# A minibinder for a Lactobacillales helix-turn-helix protein

The starting design is an 80-residue minibinder that rests a helix and several strands against the C-terminal region of a DNA-binding helix-turn-helix protein from Lactobacillales. All structures and binding outcomes here are computed, not measured.

Target: MNLADRIKDLANKHGITIAELERKTGISNGQISKWNVRSPKTENLEKVANYFHVSLDYLIGNTSSNKTADLDDDDVIFTYQGKPLSDEDKALIKRLMNGKD

Starting design: SNYNIVEIKDKNGNILETEKVDEGDTFTEILRVVEEKSRPYEHRKSLIITISDPDGKPIAIINLEKVDGKVKVKSIDPPQ

Predicted structure:
């Protein structure tokens, strides 16, 4: 499902139109409908996510990957730009969450 | 020459740190910058790291949480 379609579905569930959403979030009129073909700025994604009280992940279509996985799970391969994370990448992620100690 | 923008955020999306990295920097190089700048926040149970181009287009959203002492990852790449 494309981004603008997902936002329209959220708006419908909350009983508002896309135009109302744009007004309430400060996004220019007609902009959200273009997000199926034009990637929005992260700032605008955050405004919409905050309005609906959802994560950016949920908003941009990561709902089917609602799974979280242990960084050390050998059965899961995490990627960045299509490339698997190295052992150093994983160590850095663990350090930034746990600190050096 | 060109740069990308890295933001470290709390679970509510509030920006804790903003850094510029070179467009050609590897993920490892970006993570080294993030690890250094995240030290004041290392006791938090969750962090969101976003990487965006200069126009604000998302390149990656790295959603991290710590559950029962284990680091878990929800996502790294944005959808197409």
């Amino acid at each position: 499902m494309n981004l603008a379609d997902r936002i329209k579905d959220l708006a419908n569930k909350h009983g508002i139109t896309i135009a109302e959403l744009e007004r309430k979030t400060g996004i220019s009129n007609g902009q959200i409908s273009k997000w199926n073909v034009r990637s929005p700025k992260t700032e605008n994604l955050e405004k919409v996510a905050n309005y609906f009280h959802v994560s950016l992940d949920y908003l941009i279509g990561n709902t089917s990957s609602n799974k979280t996985a242990d960084l050390d799970d050998d059965d899961v391969i995490f990627t960045y730009q299509g490339k698997p994370l190295s052992d150093e990448d994983k160590a850095l992620i663990k350090r930034l969450m746990n600190g050096k100690d | 020459s060109n740069y990308n923008i890295v933001e470290i955020k709390d679970k509510n999306g509030n920006i804790l740190e903003t850094e510029k990295v070179d467009e050609g920097d590897t993920f490892t190089e970006i993570l080294r910058v993030v690890e250094e700048k995240s030290r004041p926040y290392e006791h938090r149970k969750s962090l969101i790291i976003t990487i965006s181009d200069p126009d604000g287009k998302p390149i990656a959203i790295i959603n991290l949480e710590k559950v029962d002492g284990k680091v878990k990852v929800k996502s790294i790449d944005p959808p197409q």

The binder's helix lies along a target helix, with binder Arg32 and Glu35 forming salt bridges to target Glu88 and Arg95, respectively. Strands 3 and 4 cover target Tyr80, Leu96 and Met97, while strand 5 pairs with the backbone of target Ala69 and Leu71. Each mutant swaps binder residues in the working design, the best so far.

## p.Lys72Leu

Lys72, on strand 5, rests against target Ala69. The predicted consequence of leucine is preserved binding. The pose shifts and Leu72 meets target Thr68 and Asp70, apparently an even trade. The swap is not kept.

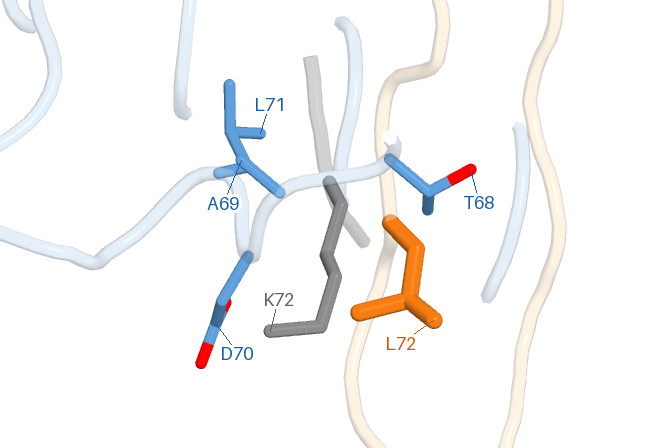
p.Lys72Leu beside target Thr68, Ala69 and Asp70, with the old side chain gray, the new orange and target residues blue. The close-ups each come from a single predicted structure, whose polar contacts are dashed; the discussion ignores those that don't recur across predictions.

## p.Glu65Val, p.Val71Phe, p.Asp77Ile and p.Pro78Ser

Glu65, on strand 4, grazes target Thr68 and Met97. On strand 5, Val71 contacts target Leu71, Lys94 and Met97, Asp77 hydrogen-bonds to target Thr79 and Gln81, and Pro78 lacks a regular partner.

Against the working design, this mutant is predicted to be a far poorer binder. No reliable pose emerges. Crowding by Phe71 or loss of Asp77's hydrogen bonds could contribute.

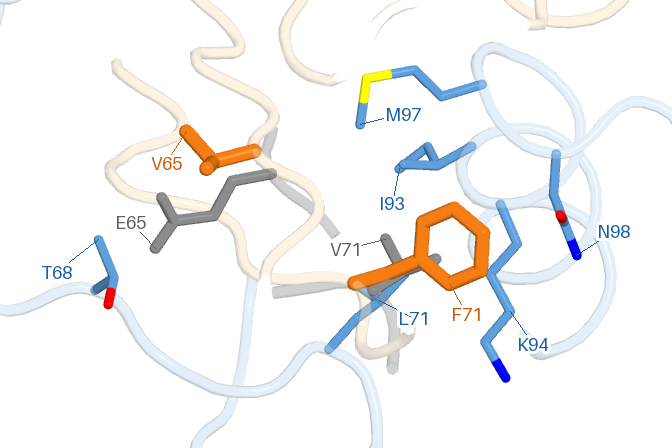
p.Val71Phe and p.Glu65Val near target Leu71, Lys94 and Met97.

## p.Pro78Met

Pro78 makes no lasting target contact. For modelled complex formation, methionine makes no real difference. Met78 also finds no partner, and contacts lost elsewhere, including binder Lys66's hydrogen bond to target Asn98, carry no evident cost.

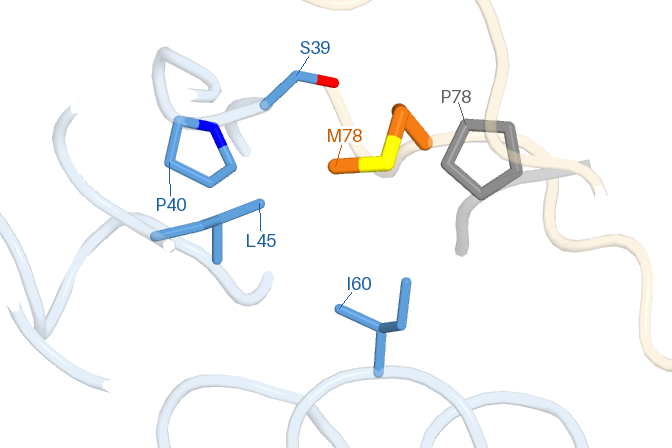
p.Pro78Met with target Ser39, Pro40, Leu45 and Ile60.

## p.Leu64Tyr, p.Glu65Leu, p.Lys74Thr and p.Ser75Gly

On strand 4, Leu64 nestles against target Ile93, Leu96 and Met97, while Glu65 is peripheral. On strand 5, Lys74 touches target Thr68 and Ser75 has no stable contact.

Predicted binding after these swaps deteriorates sharply, and the binder's placement becomes uncertain. Tyrosine may be too large and polar for the hydrophobic patch, though its effect is not isolated.

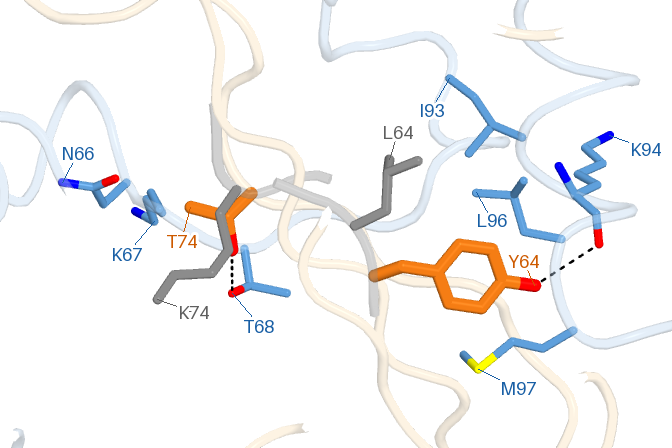
p.Leu64Tyr and p.Lys74Thr near target Thr68, Ile93, Leu96 and Met97.

## p.Lys72Arg

Lys72 adjoins target Ala69. Should the binder carry arginine here, its affinity is expected to hold steady. Arg72 keeps that contact and hydrogen-bonds to target Thr68's backbone, perhaps merely replacing a bond to water.

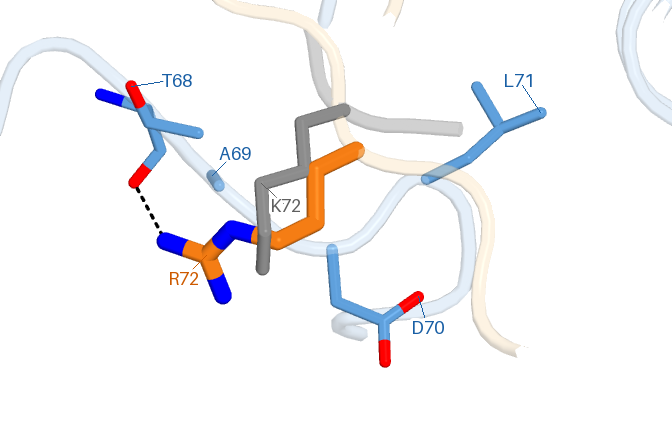
p.Lys72Arg beside target Thr68 and Ala69.

## p.Leu31Lys, p.Val34Tyr, p.Ile51Val and p.Val71Ala

In the binder's helix, Leu31 contacts target Asp89, Leu92 and Ile93, and Val34 brushes target Leu96. Ile51, on strand 3, meets target Tyr80, and Val71 leans on target Lys94 and Met97.

The computed verdict is probably a large loss in affinity, with no dependable pose. Burying Lys31's charge and shortening two hydrophobic side chains are plausible causes. The starting design remains the working design.

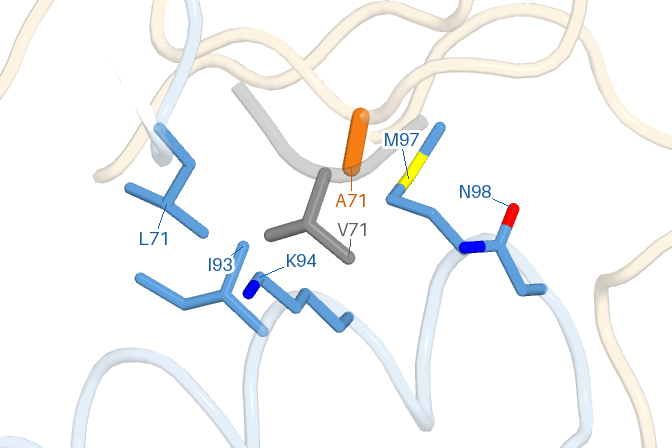
p.Val71Ala near target Leu71, Lys94 and Met97.

## p.Lys72Leu, p.Lys74Arg, p.Asp77Asn and p.Pro78Tyr

Along strand 5, Lys72 touches target Ala69, Lys74 touches target Thr68, Asp77 bonds to target Thr79 and Gln81, and Pro78 is unengaged. The predicted consequence is strengthened binding, and this mutant becomes the working design.

Leu72 meets target Thr68 and Asp70, and Arg74 stretches along target Asn66, Lys67 and Thr68. Asn77 hydrogen-bonds to the backbone of target Thr79 and Gln81 and rests on target Tyr80, while Tyr78 skims target Gln81. Broader coverage of the target loop may explain the gain, but contacts also change elsewhere and no single swap can claim it.

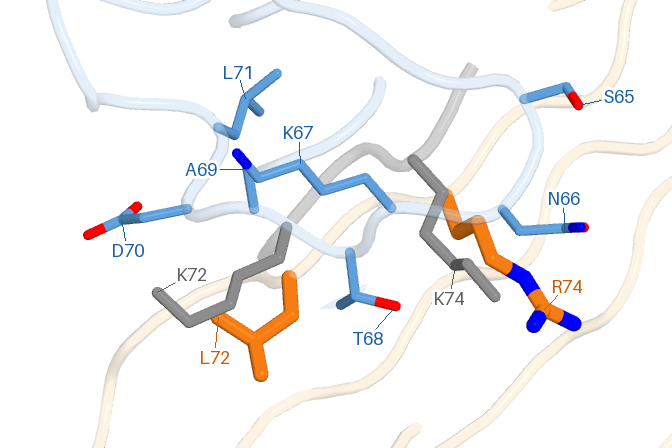
p.Lys74Arg and p.Lys72Leu along target Asn66, Lys67, Thr68 and Asp70.

## p.Ser75Ile

Ser75 now lightly touches target Ser65 and Thr79. Isoleucine is predicted to make a better binder, and it joins the working design. Ile75 lies against target Thr79 and Leu85, and binder Asn77 gains a hydrogen bond to target Gln81. The branched hydrocarbon probably covers nonpolar surface beyond serine's reach.

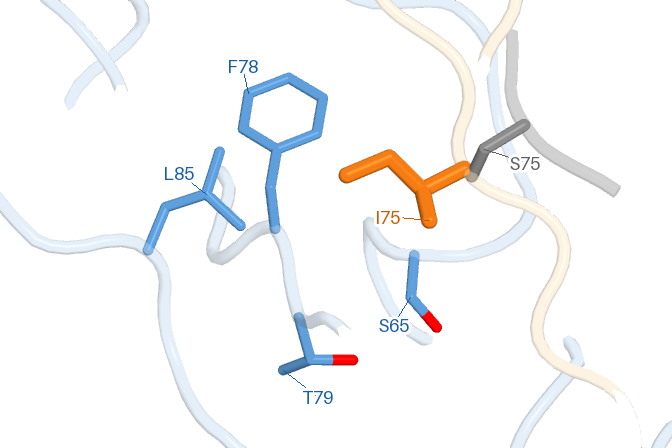
p.Ser75Ile among target Phe78, Thr79 and Leu85.

## p.Arg39Gln

Arg39, in the binder's helix, has no persistent contact in the working design. The swap leaves modelled complex formation much the same, presumably because Gln39 is equally uninvolved.

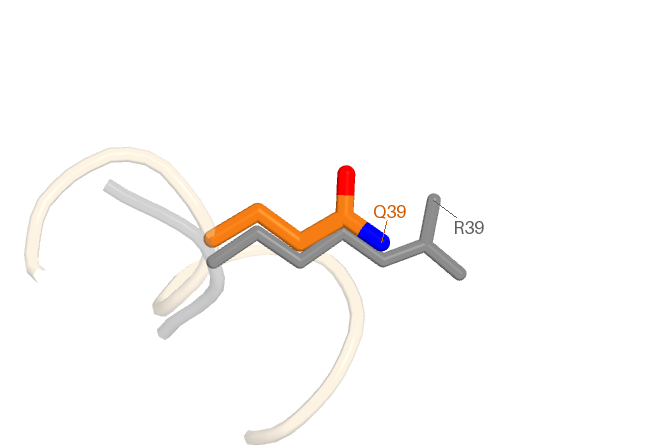
p.Arg39Gln with the old binder overlaid on the new pose and no target residue near enough to draw.

## p.Glu65Lys

Glu65 only grazes target Met97. Predicted binding after the charge reversal remains comparable. Lys65 makes the same glancing contact, suggesting that charge matters little here.

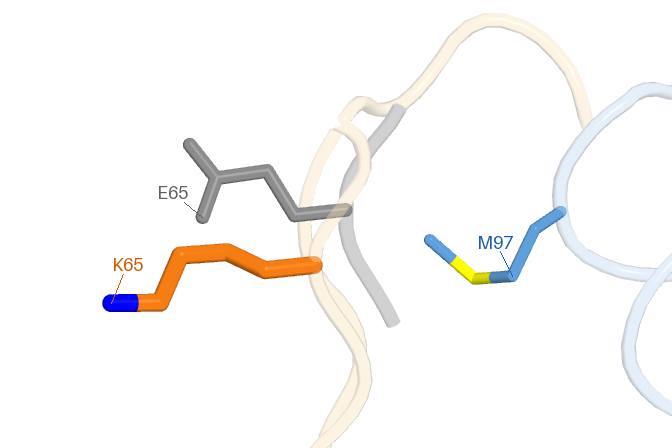
p.Glu65Lys beside target Met97.

## p.Arg74Leu

Arg74 lines target Asn66, Lys67 and Thr68, hydrogen-bonding to the backbone of the first. With leucine instead, affinity is expected to hold steady. Leu74 covers the same residues without the bond, so surface coverage may suffice. Arg74 stays.

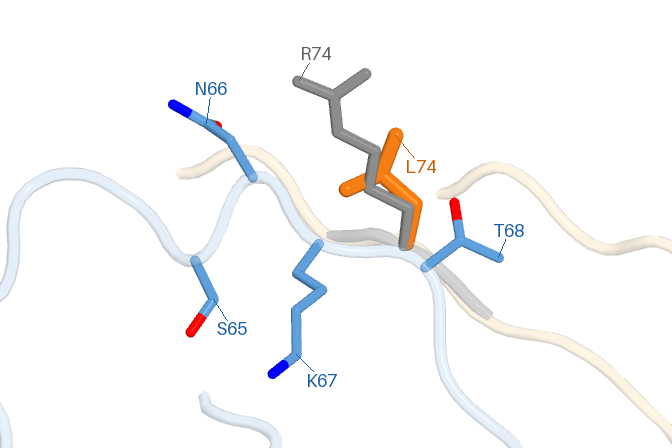
p.Arg74Leu along target Asn66, Lys67 and Thr68.

## p.Tyr78Pro

Tyr78's backbone now hydrogen-bonds to target Gln81. The computed reading on restoring proline is probably no real difference. Pro78 loses the contact, which therefore seems dispensable. Tyr78 stays.

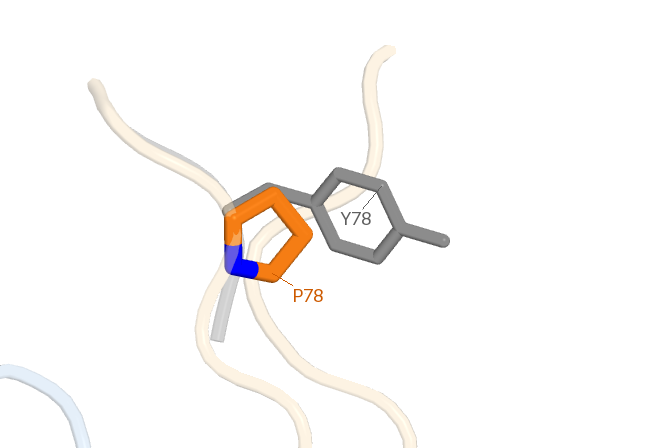
p.Tyr78Pro, with no target residue within drawing range.

## p.Glu35Arg, p.Ala60Leu, p.Ile75Lys and p.Ile76Lys

Glu35 pairs with target Arg95, and Ala60, on strand 4, touches target Tyr80. Ile75 covers target Thr79 and Leu85, while Ile76 brushes target Ser65 and Asn66.

The result for modelled complex formation is a large loss. Arg35 brings a positive charge close to target Arg95, and Lys75 abandons target Leu85, although both form new hydrogen bonds. Leu60 still meets target Tyr80, and Lys76 rests on target Ser65. Repulsion and lost hydrophobic contact plausibly outweigh the additions.

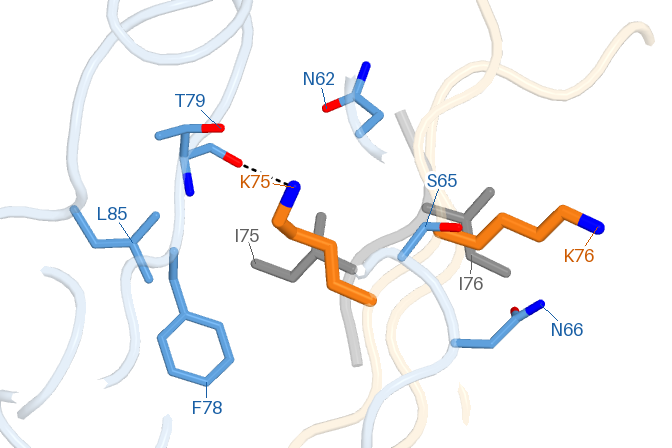
p.Ile75Lys and p.Ile76Lys near target Ser65, Phe78, Thr79 and Leu85.

## p.Glu42Tyr, p.Ile59Ser, p.Leu64Trp and p.Arg74Thr

Glu42, in a loop, touches target Gly99, and Ile59, on strand 4, engages target Gln81. Leu64 occupies the target helix's hydrophobic patch, and Arg74 spans target Asn66 to Thr68.

Predicted binding deteriorates greatly. Tyr42 and Trp64 keep their partners, Ser59 retains only its backbone bond, and Thr74 only hydrogen-bonds to target Thr68. Binder Glu35 also loses its salt bridge. Reduced loop coverage or displacement by bulky tryptophan may be responsible.

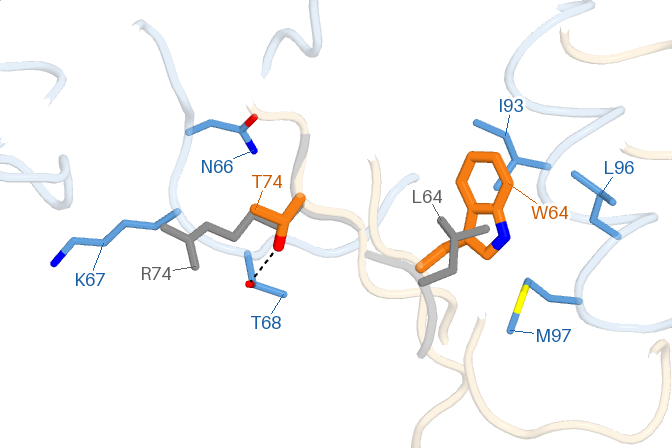
p.Arg74Thr and p.Leu64Trp near target Thr68, Ile93, Leu96 and Met97.

## p.Pro79Asn

Pro79, in the binder's terminal loop, has no regular partner. Should asparagine replace it, computed affinity holds steady. Asn79 just reaches target Asn62, probably too lightly to matter.

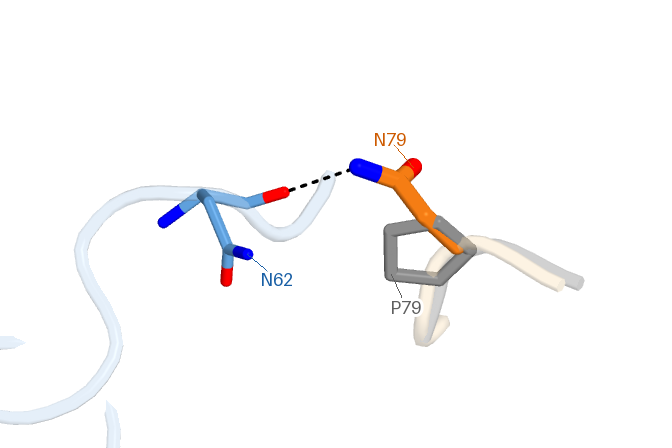
p.Pro79Asn near target Asn62, with the old binder overlaid on the new pose.

## p.Leu72Lys

Leu72 sits against target Thr68 and Asp70. The prediction for restoring lysine is probably no real change. Lys72 touches the same residues, consistent with a position that accepts varied long side chains. Leu72 stays.

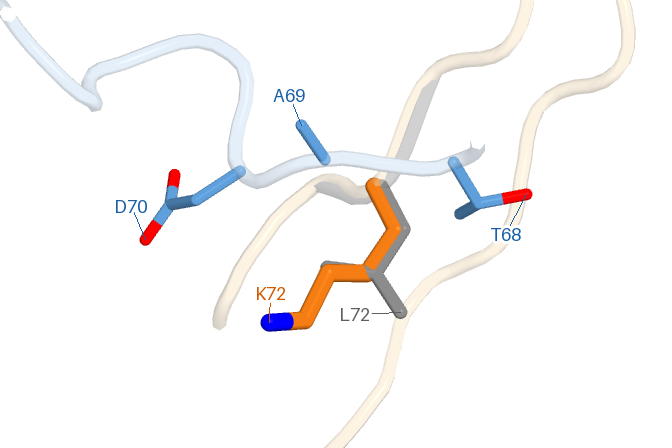
p.Leu72Lys beside target Thr68, Ala69 and Asp70.

## What this target wants

The best design carries p.Lys72Leu, p.Lys74Arg, p.Ser75Ile, p.Asp77Asn and p.Pro78Tyr. Its interface is confidently modelled, and it is predicted to bind far better than the starting design.

Final design: SNYNIVEIKDKNGNILETEKVDEGDTFTEILRVVEEKSRPYEHRKSLIITISDPDGKPIAIINLEKVDGKVLVRIINYPQ

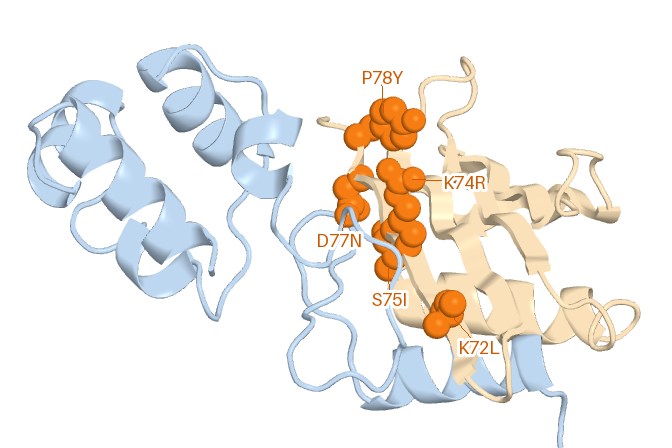
The final complex, with the target pale blue, the binder pale orange and changed side chains as orange spheres.

Against the target helix, the predictions favor keeping aliphatic binder Leu31, Leu64 and Val71, flanked by Arg32 and Glu35 opposite target Glu88 and Arg95. Along the target loop, they favor backbone pairing through binder Val71 and Val73, and hydrophobic Ile75, the only swap to improve predicted binding alone. A long side chain at binder position 74 and hydrogen-bonding Asn77 also appear suitable, though asparagine is never tested separately.

Binder positions 39, 65, 72, 78 and 79 tolerate the single swaps tried. The predictions discourage positive charge at binder positions 31, 35 and 75, aromatics at 64, resizing Val71 and threonine at 74. Each warning is an inference from mutants carrying several swaps.